The target was a two-component sensor histidine kinase from Planctomycetota, or possibly one domain of it. Its site comprised a beta strand, a neighboring helix and nearby loops.

Target sequence: MSHLWIDPNSCESLAILVESVASVLLTQNPAPICLEVDIDSSIKLPANPNQTVDLIRSMVIQAVAEMTDGGELTITAVDAPGGLELEVADTGRAVELRETRIPFAVAAVGARIHWQNCPQGGAAATVVFRPEQGAARIAA

Starting minibinder, 65 residues: GAWDLTKKIIIIKDGDKERYKLISRYEKKDGSEVLVFIFRFDKKEEMEEMKVVAREFFEILNALS

Folding the sequences together gives this model.
């Protein structure tokens, strides 16, 4: 199984968890990859810690598999009105050349995923999480 | 020598702040052993200096094998 350098059950920050999970995966891969993580530190986990770890791992593994000779990996998140969006962009093959299957980890949290070609080459996978149910907005 | 060195750079952006990680992975060519070091820096220049140290350690590992 994958190794983590932090206890995911004690981590509330998505940025920190992404950094930790992606770092471990990159230590296990011999290809020269430059990783950029650009996630506001205030963004919380979109699911329970173990599900979030599995999702991050699945997205990074799929992206790294498209960059067998190395490349650039960019991970970003935006807390949008329609739900949190987590994007993993790589410099690998165009989407049309890939087998894009919905990872179990995405289905497990009830999120949606889509792929897009990047203008500069490569592709991005974006996971859109369901908005929180509205208990905190009970003013309705 | 008996070892390969791979370096990976991680850039973490949080607003207008940037942090850097350097992952130095040393793997024996026969696959029997892997050493991984992770360094964290607030400045890119510090990361660049550590790349020299990583190369020096790589040379030591190969000299000892």
């Amino acid at each position: 199984m994958s190794h983590l350098w932090i206890d995911p059950n004690s981590c509330e920050s998505l940025a920190i968890l992404v950094e930790s999970v992606a770092s471990v995966l990159l230590t296990q891969n011999p290809a020269p990859i430059c990783l950029e993580v650009d996630i506001d530190s205030s963004i919380k986990l979109p699911a329970n810690p173990n599900q979030t770890v599995d999702l991050i791992r699945s997205m990074v593994i799929q992206a790294v598999a498209e960059m067998t000779d190395g490349g650039e990996l960019t991970i970003t998140a935006v807390d949008a009105p329609g739900g949190l969006e987590l994007e993993v962009a790589d410099t690998g093959r165009a989407v049309e050349l890939r087998e894009t299957r919905i990872p179990f980890a995405v289905a497990a949290v009830g999120a949606r995923i889509h792929w897009q070609n990047c203008p500069q080459g490569g592709a991005a996978a974006t996971v859109v999480f369901r908005p929180e149910q509205g208990a905190a907005r009970i003013a309705a | 020598g008996a070892w390969d060195l791979t370096k990976k750079i991680i850039i973490i952006k949080d607003g207008d702040k940037e942090r850097y990680k350097l992952i130095s992975r040393y793997e024996k060519k026969d696959g029997s052993e892997v050493l991984v070091f992770i360094f964290r820096f607030d400045k890119k220049e510090e990361m660049e200096e550590m790349k020299v140290v990583a190369r020096e350690f790589f040379e030591i590992l190969n000299a000892l094998s």

The binder's first strand paired with the target strand spanning I33 to D38, while its second and third strands reached the target helix between E19 and T27. All structures and effects were computed rather than measured, with each effect resting on a model's assessment of the predicted interface. Each mutant was compared with its parent, the best design up to that point.

The takeaway for K to I at position 21 was that predicted binding deteriorated. On the binder's second strand, K21 had formed a salt bridge with target E19 and a hydrogen bond with target S23. Isoleucine could supply neither, but the mutant had no reliable placement, so the cause stayed uncertain.

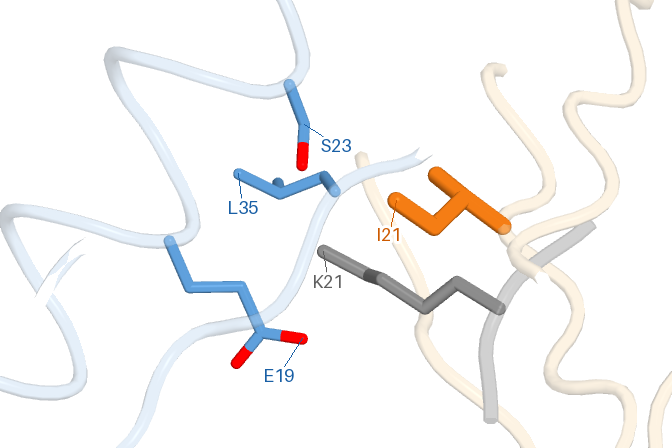
Position 21 is shown with the old K in gray, the new I in orange and target E19, S23 and L35 in blue. In every panel, a dashed line is a polar contact in that particular model; the text follows the consensus of the predictions, so the two can differ.

With V to H at position 36, the binder was predicted to grip the target less tightly. V36, on the third strand, had rested against target T27. A larger, polar ring may have fitted poorly there, though the modelled complex was too uncertain to show it.

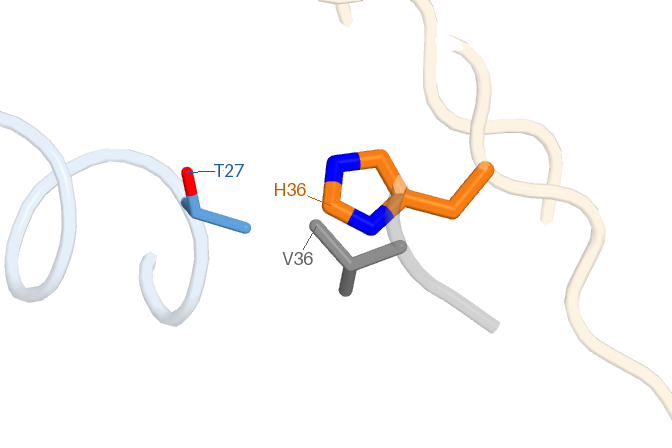
V to H at position 36 is shown beside target T27.

On a quick pass, I to K at position 11 seemed to help predicted binding. Like isoleucine, this first-strand lysine made backbone hydrogen bonds with target L35 and V37 and lay against E36. Elsewhere, binder K13 gained a salt bridge to target D38, and binder T6 and R25 met target A31 and P30, respectively. Positive charge plausibly suited this acidic stretch of the target. The mutant became the parent.

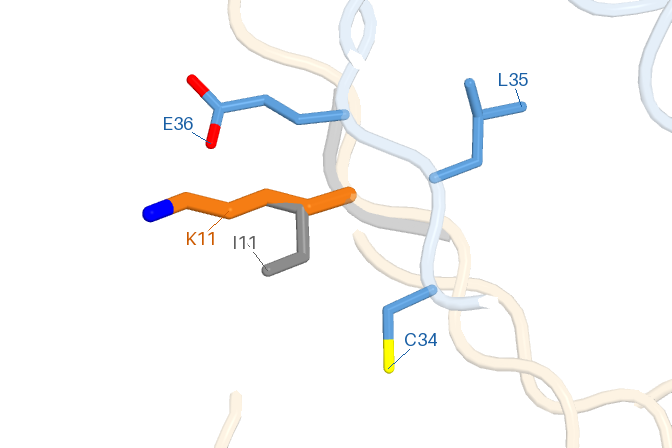
I to K at position 11 is shown with target C34, L35 and E36.

The mutant combining K to T at position 21, F to L at position 58 and S to D at position 65 fell far short of the parent in predicted binding. It could not be placed with confidence. Only K21 had steadily touched the target, but changing F58 in the binder's helix might have disturbed the fold, and the effects could not be separated.

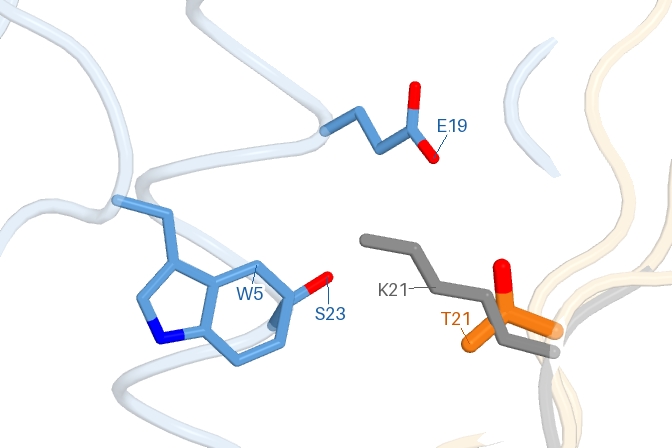
K to T at position 21 is shown with target W5, E19 and S23.

For K to H at position 8, the upshot was that predicted binding improved greatly. The first-strand lysine had touched target L26 and hydrogen-bonded to the backbone of N29. Histidine hydrogen-bonded to the target backbone at L26, N29 and I33, and nestled against those residues and P32. Its compact polar ring apparently suited the turn between the target's helix and strand. Binder K11 also gained a salt bridge with target E36, and the substitution was carried forward.

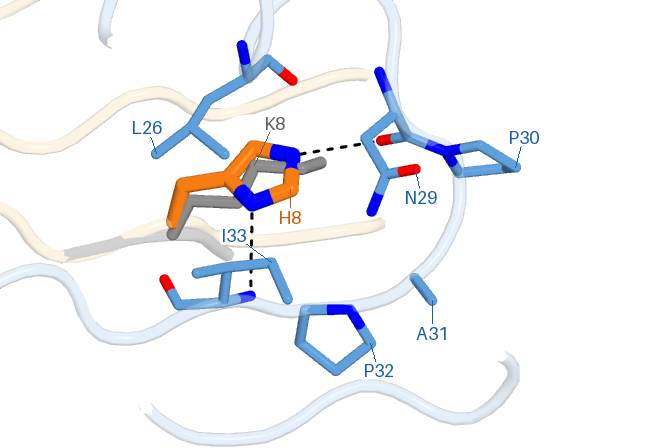
K to H at position 8 is shown among target L26, N29, P32 and I33.

Carrying I to R at position 10, K to A at position 13 and D to E at position 14, the binder was expected to hold the target far less tightly. In the parent, I10 had sat against target S23, L26 and L35, K13 had paired with target E36 and D38, and D14 had hydrogen-bonded to target S41. Burying arginine in a largely nonpolar patch was a plausible cost, but it was not tested alone and no dependable complex emerged.

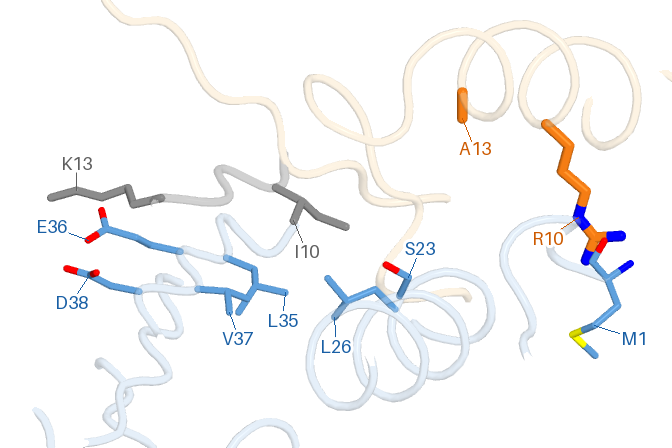
I to R at position 10 and K to A at position 13 are laid onto the parent's pose, near target S23, L26, L35, E36 and D38.

At first look, K to N at position 13, D to Q at position 14 and I to M at position 38 seemed to hurt predicted binding badly. The old side chains had supplied salt bridges to target E36 and D38, a hydrogen bond to target S41 and packing against target L4, respectively. Without a trustworthy pose, the loss could not be traced to any one of them.

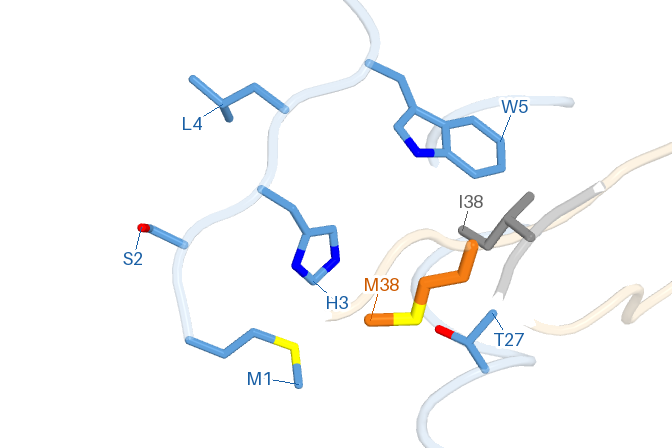
I to M at position 38 is shown with target L4, W5 and T27.

The mutant with R to D at position 40 paralleled the parent in predicted binding. On the third strand, arginine had only grazed target H3 and L4. Aspartate hydrogen-bonded to target S2 but sat near the similarly charged E19. Binder I12 gained contact with target V37, while binder K21 lost its bond to target S23. These changes may have cancelled out, and the parent was kept.

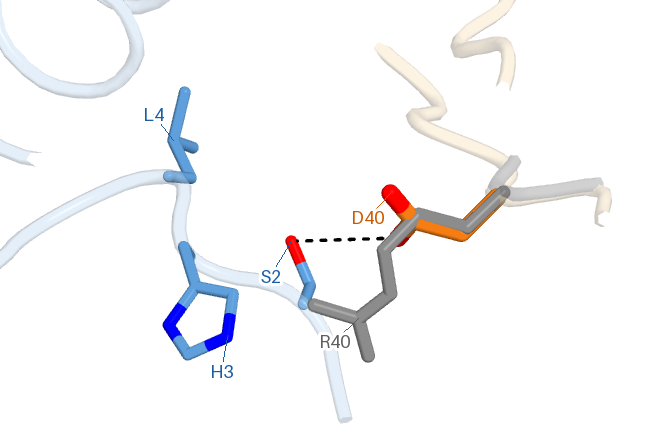
R to D at position 40 is shown with target S2, H3 and L4.

The takeaway for I to L at position 9, K to Q at position 11 and K to L at position 13 was a steep drop in predicted binding. All three positions had paired with the target strand through their backbones, with I9 against target C34 and the lysines engaging its acidic residues. Removing both positive charges may have undermined that pairing, but the mutant gave no credible placement to check.

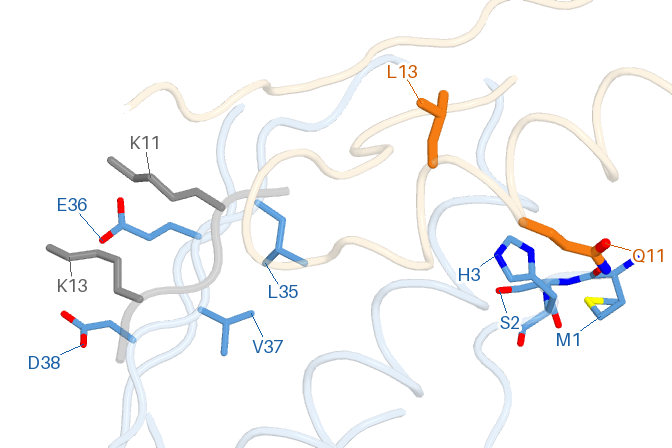
K to Q at position 11 and K to L at position 13 are laid onto the parent's pose, along target L35 to D38.

With I to L at position 12, the binder was predicted to grip about as tightly. Leucine kept the contact with target E19 and added one with V37, while binder D14 gained a hydrogen bond to the backbone of target S41. Either hydrophobic side chain appeared adequate, and the parent stayed.

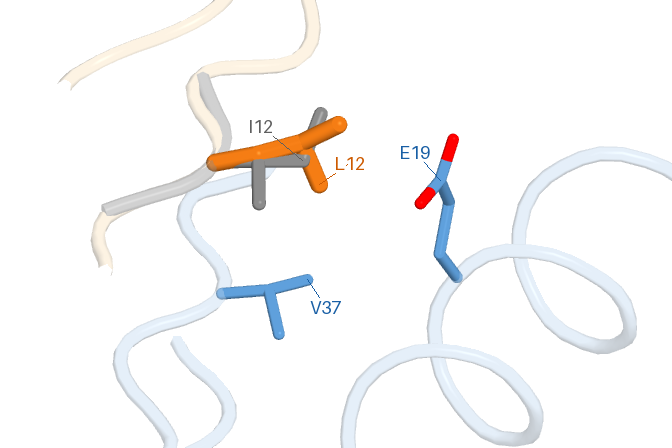
I to L at position 12 is shown with target E19 and V37.

On a quick pass, T to Y at position 6 seemed to hurt computed binding severely. Threonine had hydrogen-bonded to the backbone of target P30 and fitted against P30, A31 and P32. Tyrosine retained only the packing with P30, suggesting that it was too bulky to sit close to this loop. Binder H8 also lost its packing with target I33, and binder K11 its salt bridge.

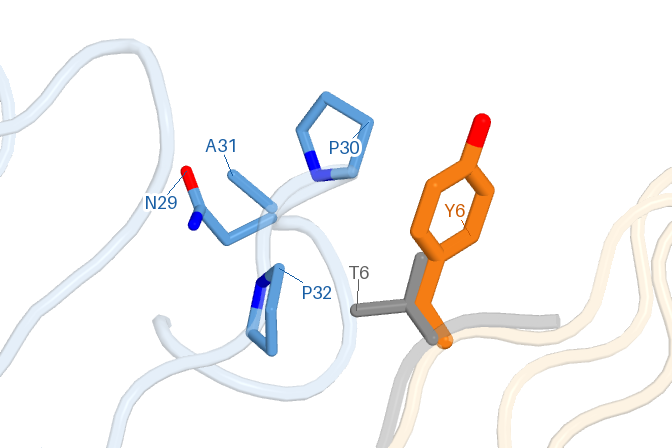
T to Y at position 6 is shown beside target N29 to P32.

The mutant with K to V at position 13 roughly matched the parent's predicted binding and was not adopted. Valine preserved the backbone bond to target V37 and still lay against E36 and D38, although the salt bridges from binder positions 11 and 13 both disappeared. A strand-favoring side chain therefore seemed able to stand in for the charge here.

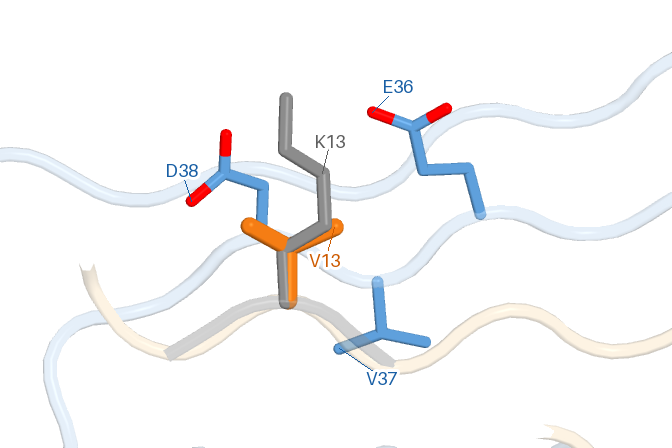
K to V at position 13 is shown with target E36, V37 and D38.

For R to E at position 40, the upshot was that predicted binding held steady. Glutamate gave up arginine's faint contact with target H3 and L4 and approached the negative E19, while binder I12 again reached target V37. As with aspartate, reversing the charge seemed to matter little, and the parent was retained.

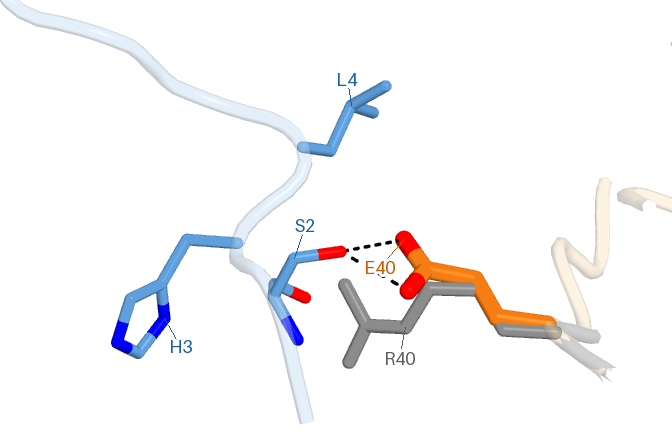
R to E at position 40 is shown with target S2, H3 and L4.

With K to S at position 21, the binder was expected to hold on about as tightly as the parent, which stayed in place. Serine made no lasting target contact, giving up lysine's bonds to target E19 and S23, and binder K11 lost its salt bridge too. Those interactions thus looked dispensable here. The earlier loss with isoleucine may have reflected that particular side chain or a less secure parent.

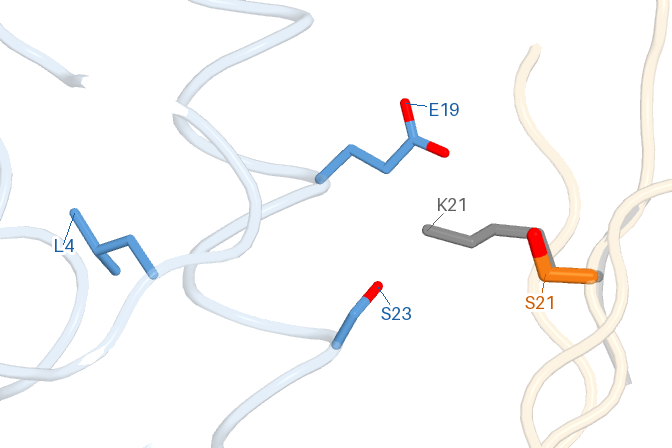
K to S at position 21 is shown with target L4, E19 and S23.

At first look, H to W at position 8 seemed very damaging to predicted binding. Tryptophan kept the hydrogen bond to the backbone of target L26 and leaned on L26 and T27, but lost histidine's contacts with target N29, P32 and I33. Binder T6 also let go of target P30 and A31. The larger ring probably could not fit the turn.

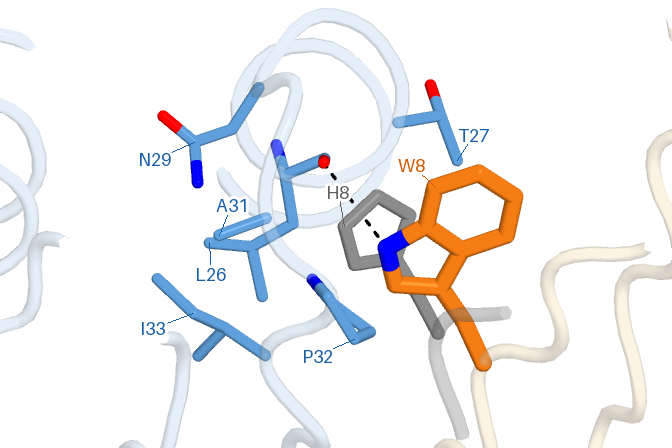
H to W at position 8 is shown among target L26, T27, N29, P32 and I33.

The mutant combining K to L at position 7, I to Q at position 9 and R to D at position 40 outperformed the parent in predicted binding and replaced it. Position 7 still only brushed target P32 and I33, and Q9 kept the backbone bonds to target I33 and L35 and the contact with C34. Binder D40 lay near target E19, binder I12 gained target V37, and binder K21 lost its bond to target S23. Since the substitution at 40 had been neutral alone, the gain presumably involved position 7 or 9, but the contacts did not explain it.

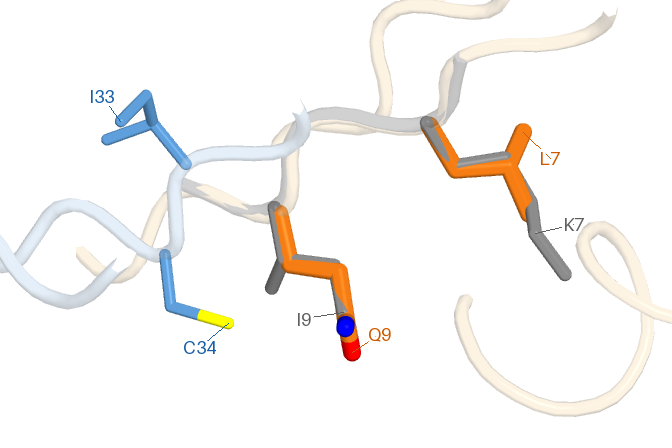
K to L at position 7 and I to Q at position 9 are shown with target I33 and C34.

The takeaway for T to N at position 6, Q to E at position 9 and I to E at position 38 was that predicted binding deteriorated. N6 kept threonine's contacts with target P30 and A31 but lost P32, E9 retained glutamine's contacts, and position 38 remained marginal. Binder H8 lost its packing with target I33, while binder R25 met target N29. A looser fit at the loop or extra negative charge near an acidic target could have contributed.

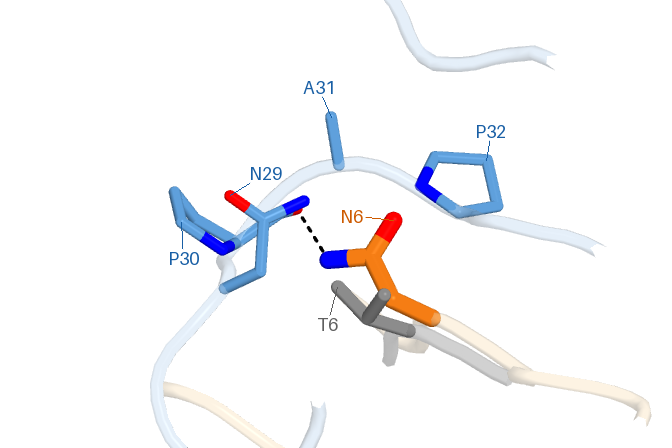
T to N at position 6 is shown beside target N29 to P32.

The best design overall carried K to L at position 7, K to H at position 8, I to Q at position 9, I to K at position 11 and R to D at position 40. Its interface was confidently modelled, and its predicted binding was far better than the start's.

Final sequence: GAWDLTLHQIKIKDGDKERYKLISRYEKKDGSEVLVFIFDFDKKEEMEEMKVVAREFFEILNALS

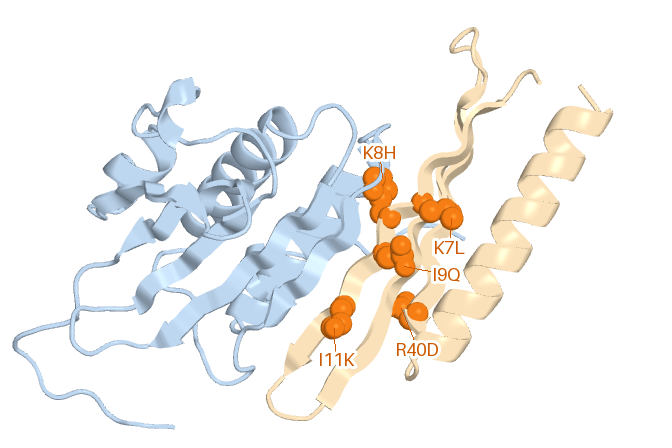
The final complex is shown with the target in pale blue, the binder in pale orange and the side chains that differ from the start as orange spheres.

Overall, the predictions favored a binder strand whose positions 9, 11 and 13 paired with the target backbone from I33 to V37. They preferred compact, hydrogen-bonding side chains at the target loop, namely histidine at binder position 8 and threonine at 6, and lysine over isoleucine at 11, beside target E36. Binder I10 and V36 provided hydrophobic packing against the target helix, though I10 was never changed alone. There was more latitude at binder positions 12 (isoleucine or leucine), 13 (lysine or valine), 21 (lysine or serine) and 40 (either charge). The predictions argued against large aromatics at 6 and 8, histidine at 36, isoleucine at 21 and, on the weaker evidence of combined substitutions, arginine at 10 or removing the lysines at 11 and 13 together.